Researcher: The target is the histone acetyltransferase Rv0428c-like SH3 domain-containing protein from Arthrobacter, possibly just one domain of it: MTSLYDGGVSFSTLRGVPLLLSAPLGTRVVVRFRLDDGALSDALGELTARDDVAVVSPRIVVTGRSGEISIPLDRVTLAKPVPPPPARRAPRF

The starting design is a 66-residue minibinder: MSVDEIVDMFMDFLEGNPPPSEYPRNRRFFRRLFLERLRKASGEEAARVREALEEMEEYFDAFMNL

Here is the predicted structure of the unmutated complex.
Amino acid sequence: MTSLYDGGVSFSTLRGVPLLLSAPLGTRVVVRFRLDDGALSDALGELTARDDVAVVSPRIVVTGRSGEISIPLDRVTLAKPVPPPPARRAPRF
Amino acid sequence: MSVDEIVDMFMDFLEGNPPPSEYPRNRRFFRRLFLERLRKASGEEAARVREALEEMEEYFDAFMNL
């Protein structure tokens, strides 16, 4: 089975702002965004909130291990879904 | 170093909001850690390490092909 994440699911290849506006909350994503000084940073986590696009300067929230980060959609340069984190074999307390 | 510890270090790196310029060096570093662990492993342990390595490469592919 060498071919089959392409199985007619063109919408599952959404990227960028369209992905962030349409994905279910809880989707794991990476979001590349521009900081105030023009540098790029990547936020990895779950998409936990998004603004209505009709509001002024709509934002989304990515929640990761280090907390929440609110990103204005107009700062987003790239975004895509990512797989779940690798599973751990040993139980944790 | 266990495979779980390597995975934890890898995820700590990704979730620390790194600049994209850090990806190539860190990909090579973690790849080496997984490969060194794989050389010492056998049987089901080796299968787990190989799986973790593949998942790491998939993560880096996703981040570096943005």

How does it sit on the target?

Modeller: Every structure and change in binding here is computed, not measured. The binder's first and third helices lie against a target segment rich in proline and arginine, from Pro83 to Ala90. Acidic side chains on the first helix pair with target Arg28, Arg65 and Arg88. The following loop and second helix meet the target strand around Asp42, while the binder's C-terminal end rests on the strands bearing target Val30 and Leu78.

Researcher: In the first trial, does Tyr23His enhance binding to the target?

Modeller: No, it reduces predicted binding. Tyr23, in the binder's second helix, lies against target Asp42 and hydrogen bonds to it. The shorter histidine may not reach as well, but the variant has no reliable placement to confirm that. The starting design remains the current lead.

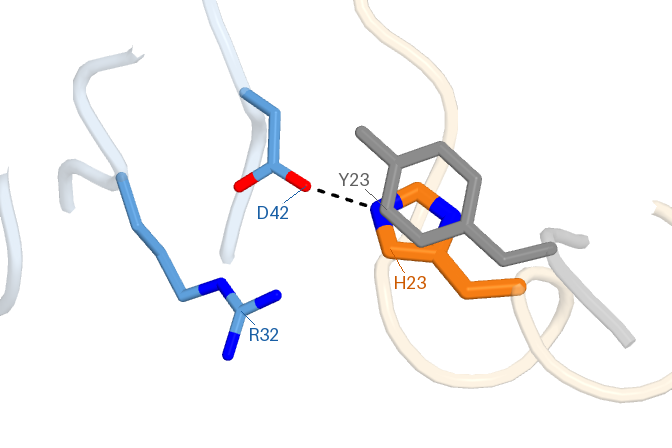
Tyr23His near target Arg32 and Asp42, with the old side chain gray, the new one orange and target residues blue. In every panel, a dashed line is a polar contact in that particular model; the discussion ignores those that don't recur across predictions.

Researcher: In what direction, if any, would Asn17Val with Glu55Val move binding?

Modeller: Predicted binding stays about where it is. Binder loop residue Asn17 hydrogen bonds with target Ser41 and Asp42, whereas valine only grazes them. In the third helix, Val55 rests on target Pro86 as the glutamate does. Elsewhere, binder Ala52 gains contact with that proline, and binder Glu15 loses its salt bridge to target Arg65. Gains and losses may cancel, and neither mutation is kept.

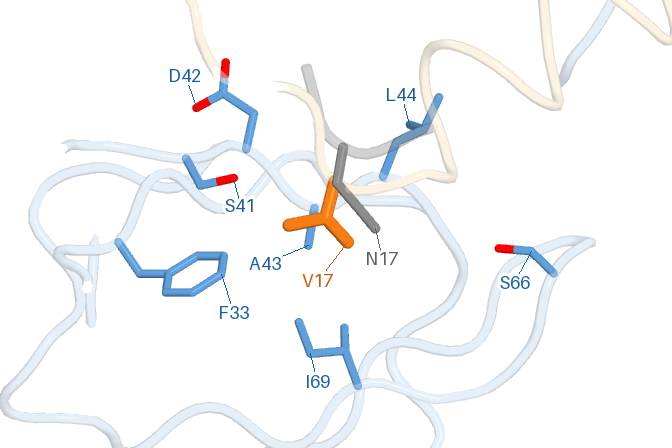
Asn17Val beside target Ser41, Asp42, Ala43 and Ile69.

Researcher: What is the net effect of giving the current lead Leu66Asp?

Modeller: A net loss in predicted binding. Leu66, the binder's last residue, nestles against target Val30, Arg32, Leu78 and Lys80. The variant's position is uncertain, but the result suggests that this patch favors a nonpolar side chain despite its positive charges.

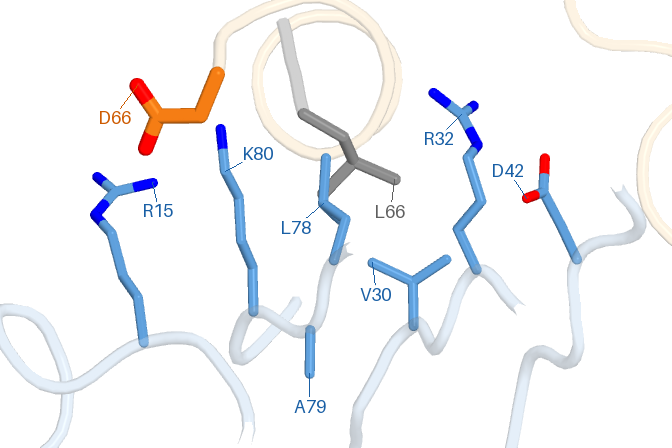
Leu66Asp among target Val30, Arg32, Leu78 and Lys80.

Researcher: Is the Val7Asp variant a stronger binder?

Modeller: No, it is predicted to be weaker. Val7, in the binder's first helix, sits against target Pro86. No dependable arrangement emerges for the variant, though a charged carboxylate is plausibly a poor partner for proline's hydrocarbon ring.

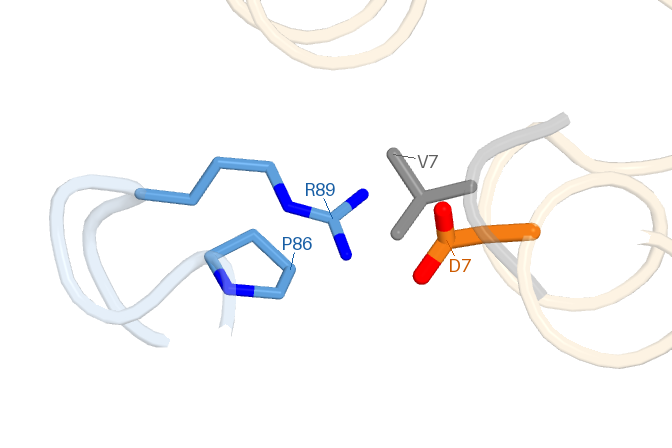
Val7Asp beside target Pro86 and Arg89.

Researcher: Does Leu66Ala enhance binding?

Modeller: No, modelled binding falls. Alanine adds no charge, but removes most of the side chain that reaches target Val30 and Leu78. How this variant sits is unresolved. Since both alanine and aspartate do worse, the leucine's nonpolar bulk probably matters.

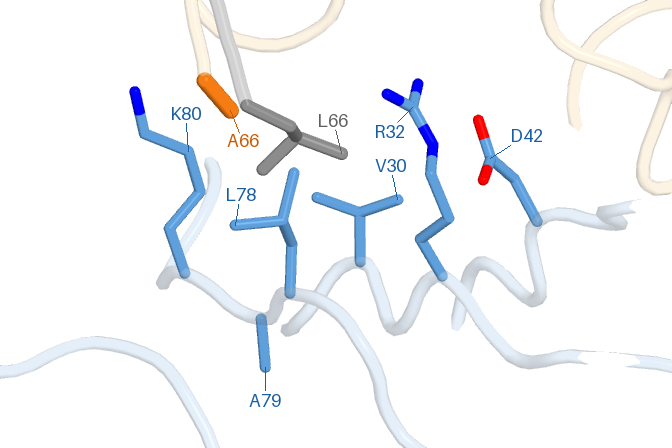
Leu66Ala laid onto the earlier design's pose, near target Val30, Arg32, Leu78 and Lys80.

Researcher: Which way, if at all, would Asp4Asn move binding?

Modeller: Upward, in the prediction. Asp4, early in the binder's first helix, hydrogen bonds to the backbone of target Arg89 and Ala90. Asparagine keeps the bond to Arg89 and settles against both Arg88 and Arg89. A neutral amide can donate as well as accept hydrogen bonds and sheds water more easily, which may suit a close approach to backbone. This variant becomes the current lead.

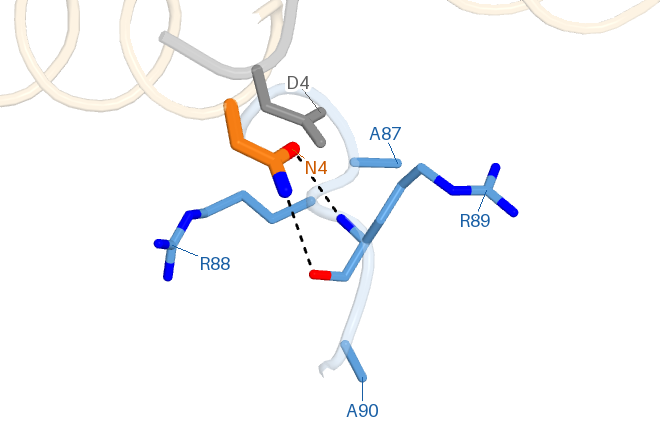
Asp4Asn alongside target Ala87, Arg88, Arg89 and Ala90.

Researcher: What is the net effect of Val7Asp with Asn4 in place?

Modeller: A large net loss in predicted binding. The mutation again takes away the valine that covers target Pro86, and the variant cannot be placed with any certainty. Removing the nearby negative charge at binder position 4 apparently does not make one welcome here.

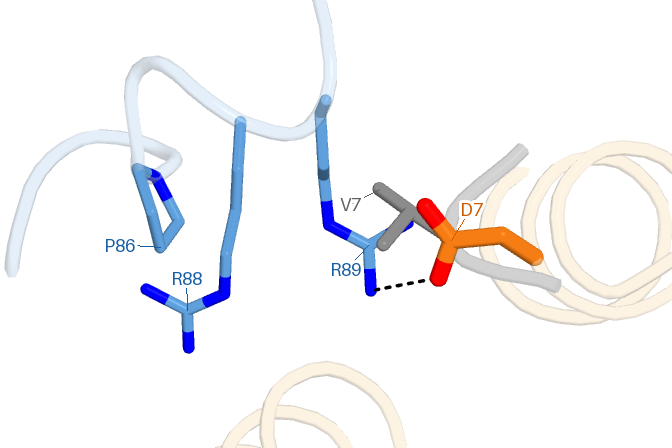
Val7Asp near target Pro86, Arg88 and Arg89.

Researcher: Does Leu66Asp make the current lead a stronger binder?

Modeller: No, a weaker one by prediction. Aspartate only brushes target Leu78 and Lys80, and lacks the leucine's contacts with Val30 and Arg32. Binder Phe63 now touches target Asp42, and the backbone of binder Asn65 bonds to target Lys80, but these seem too little to replace the nonpolar packing.

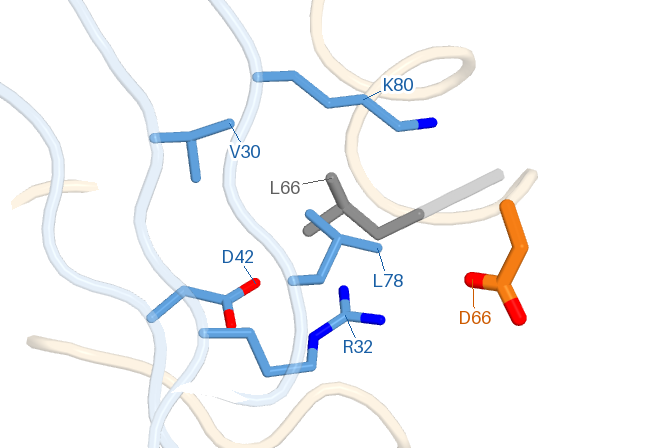
Leu66Asp with target Val30, Arg32, Asp42, Leu78 and Lys80.

Researcher: Does combining Tyr23Phe and Phe63Tyr enhance binding?

Modeller: No, it sharply reduces predicted binding. The first mutation removes the hydroxyl that bonds to target Asp42. The second adds one to a third-helix ring lying on target Val30 and Leu44, where a polar group could be costly. Either or both could be responsible, and there is no trustworthy structure of the variant to help decide.

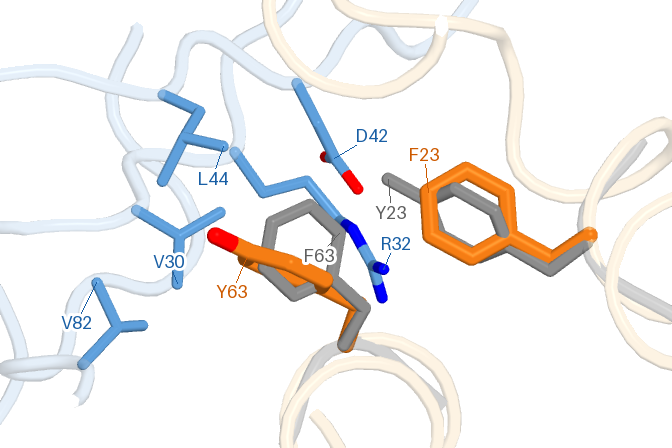
Tyr23Phe and Phe63Tyr laid onto the earlier design's pose, near target Val30, Asp42 and Leu44.

Researcher: In what direction, if any, would Asn17Leu with Arg48Asp move binding?

Modeller: Upward, as modelled. In the binder's loop, Leu17 keeps the backbone hydrogen bond to target Ser41 and trades the bond to Asp42 for nonpolar contact with Ala43 and Ile69. In the third helix, binder Arg48 lies against target Arg89, putting like charges together. Aspartate keeps that contact, bonds to Arg89 through its backbone and forms a salt bridge with target Arg92, which binder Glu44 now pairs with too. Both changes look sensible, but the trial cannot divide the credit. Both enter the current lead.

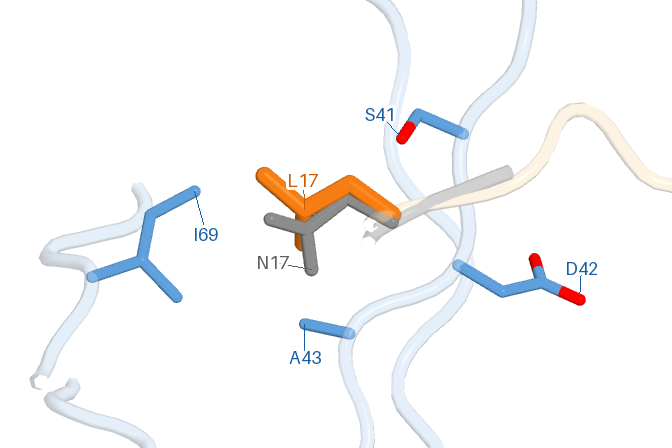
Asn17Leu beside target Ser41, Asp42, Ala43 and Ile69.

Researcher: What is the net effect of Tyr59Glu?

Modeller: A large net loss in computed binding. Tyr59, in the binder's third helix, lies across target Leu44 and the run from Val82 to Pro85, and hydrogen bonds to target Arg28 and the Pro83 backbone. Glutamate might in principle pair with that arginine, but probably cannot replace the ring's broad surface. Its actual contacts are unclear.

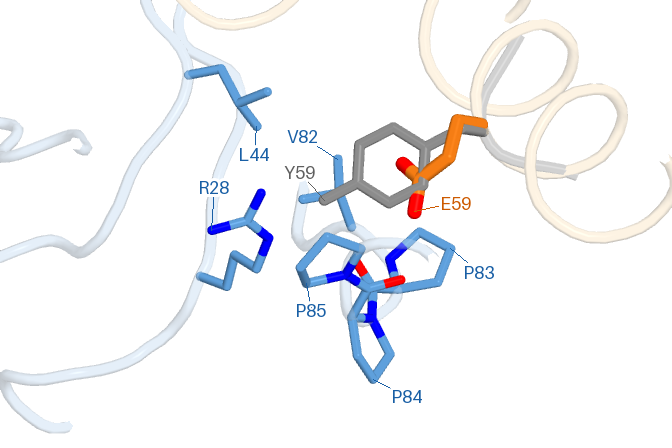
Tyr59Glu laid onto the earlier design's pose, near target Arg28, Leu44 and Val82 through Pro85.

Researcher: Is the Ala62Ile variant a stronger binder?

Modeller: Yes, it is predicted to be stronger. Ala62, in the binder's third helix, offers only a backbone hydrogen bond to target Lys80. Isoleucine instead reaches target Pro83, while binder Tyr59 loses touch with target Pro85. Covering Pro83 with a larger nonpolar side chain likely outweighs those losses. Ile62 joins the current lead.

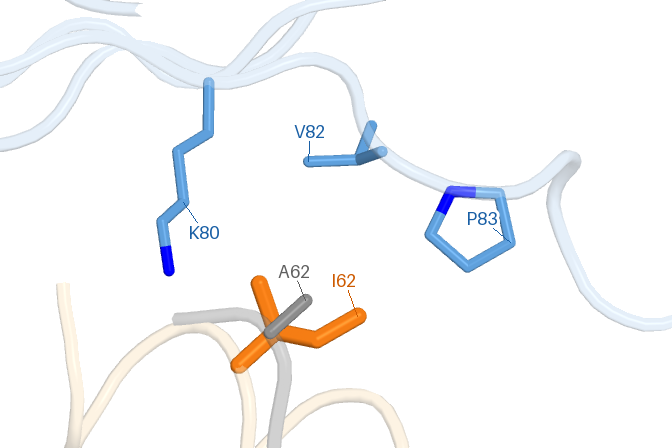
Ala62Ile next to target Lys80, Val82 and Pro83.

Researcher: Does Val7Asp enhance binding in this background?

Modeller: No, it lowers predicted binding. Here the aspartate forms a salt bridge with target Arg89, but gives up the valine's contact with Pro86. Binder Asn4 also leaves target Arg88, and binder Asp12 loses its bridge to target Arg65. The new ion pair and some added packing elsewhere apparently fail to make up for a less well seated first helix.

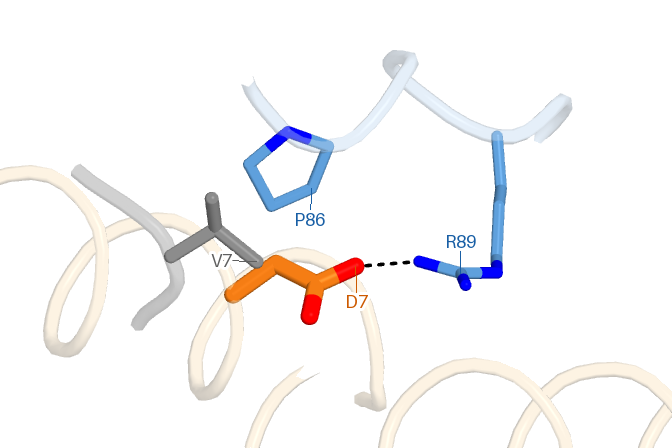
Val7Asp with target Pro86 and Arg89.

Researcher: Which way, if at all, would Tyr23Phe with Tyr59Arg move binding?

Modeller: Downward, by prediction. Binder Phe23 still leans on target Asp42 but cannot hydrogen bond to it. Binder Arg59 keeps a bond to the target's Pro84 backbone and touches Pro86, yet lacks the tyrosine's links to Arg28 and Pro83. It also brings positive charge to an arginine-rich surface. Neither mutation can be blamed alone, and neither is kept.

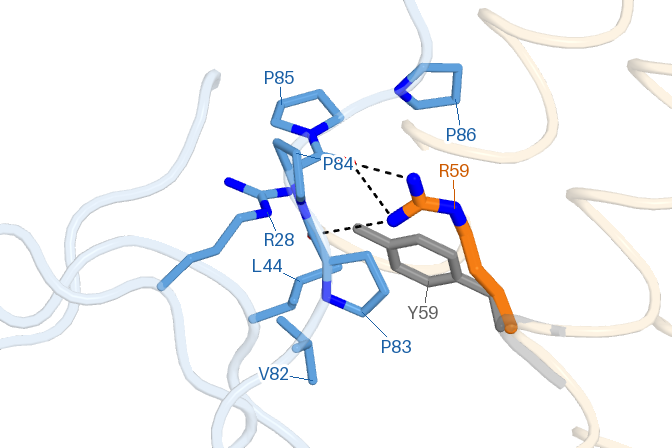
Tyr59Arg near target Arg28, Leu44 and Val82 through Pro86.

Researcher: What is the net effect of Phe10Met?

Modeller: Essentially none is predicted. Phe10, in the binder's first helix, makes no lasting contact with the target, whereas methionine reaches target Pro86. Binder Glu15 gains a salt bridge with target Arg28, but other contacts go, including binder Leu14 against target Leu44. It looks like an even trade, and the current lead retains Phe10.

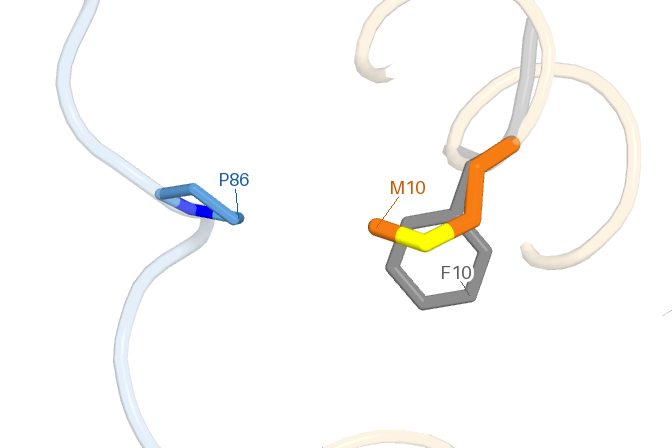
Phe10Met beside target Pro86.

Researcher: Is the Phe63Leu variant a stronger binder?

Modeller: Yes, stronger as modelled. Binder Phe63 touches target Val30, Leu44 and Val82, and its backbone bonds to target Arg32. Leucine keeps only the Val30 contact and that bond, so the contacts do not explain the gain. A smaller nonpolar side chain may simply fit more comfortably. Leu63 is carried into the current lead.

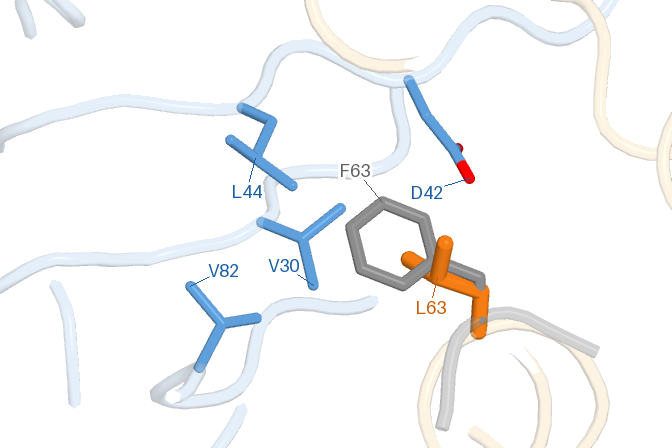
Phe63Leu among target Val30, Asp42, Leu44 and Val82.

Researcher: With Leu63 present, does Val7Asp enhance binding?

Modeller: No, predicted binding drops steeply. Aspartate again exchanges packing against target Pro86 for a salt bridge with Arg89. Farther away, binder Leu17 loses its hold on target Ser41, Ala43 and Ile69 and touches Asp42 instead. Although the binder gains contacts near its C-terminus, the mutation seems to unsettle the interface well beyond its own site.

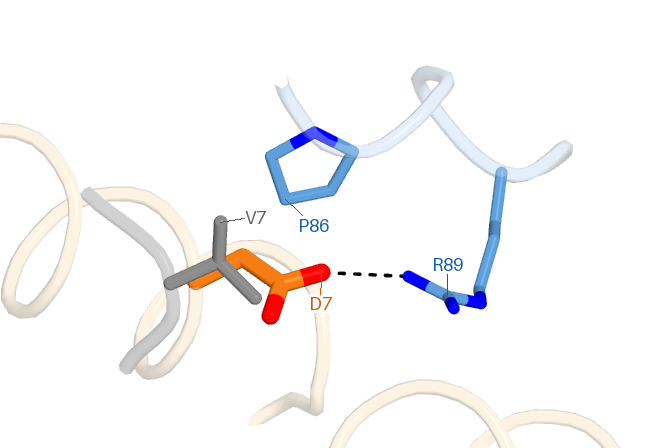
Val7Asp next to target Pro86 and Arg89.

Researcher: In what direction, if any, would Asn26Gln move binding?

Modeller: It is expected to stay put. At this position in the binder's second helix, neither asparagine nor the longer glutamine consistently touches the target, which probably explains the indifference. The current lead keeps Asn26.

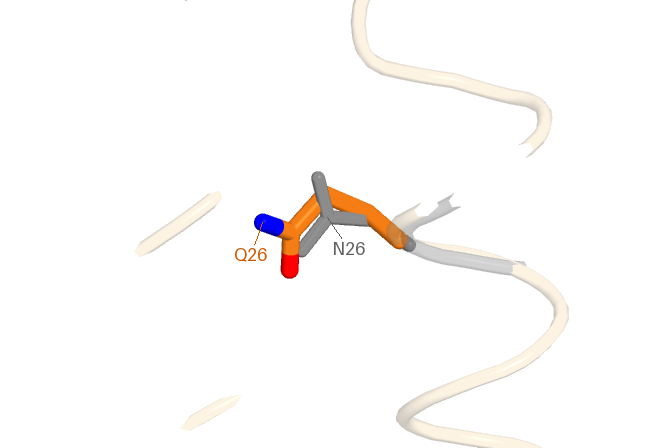
Asn26Gln, with no target residue close enough to be drawn.

Researcher: Which design comes out best overall?

Modeller: The one carrying Asp4Asn, Asn17Leu, Arg48Asp, Ala62Ile and Phe63Leu, which is predicted to bind far better than the start. Its sequence is: MSVNEIVDMFMDFLEGLPPPSEYPRNRRFFRRLFLERLRKASGEEAADVREALEEMEEYFDILMNL

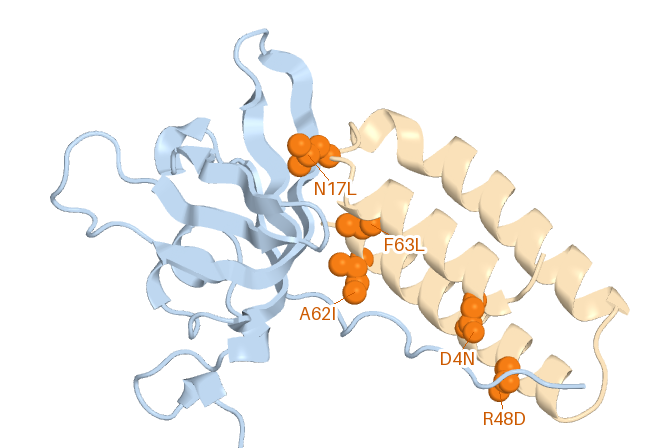
The whole final complex, with the target pale blue, the binder pale orange and side chains that differ from the start as orange spheres.

Researcher: So what does this target want from a binder?

Modeller: The predictions favor nonpolar cover for its prolines and strands. On the binder, that means Val7 against target Pro86, Ile62 against Pro83, and leucines at 63 and 66 around target Val30. They also favor binder Tyr59 and Tyr23, which combine packing with hydrogen bonds to target Arg28 and Asp42 respectively, and a neutral amide at binder position 4 against the target's Arg89 backbone. Binder Leu17, reaching target Ala43 and Ile69, and binder Asp48, pairing with target Arg92, are supported only as a pair.

Acidic side chains on the first and third helices complement the target's arginines, but the predictions argue against putting them at binder positions 7, 59 or 66, where they displace packing, even if a salt bridge forms. They also disfavor shrinking Leu66 to alanine, and every variant tried that replaces Tyr23 or Tyr59. The favored binder keeps its nonpolar contacts intact and matches the target's charges around them.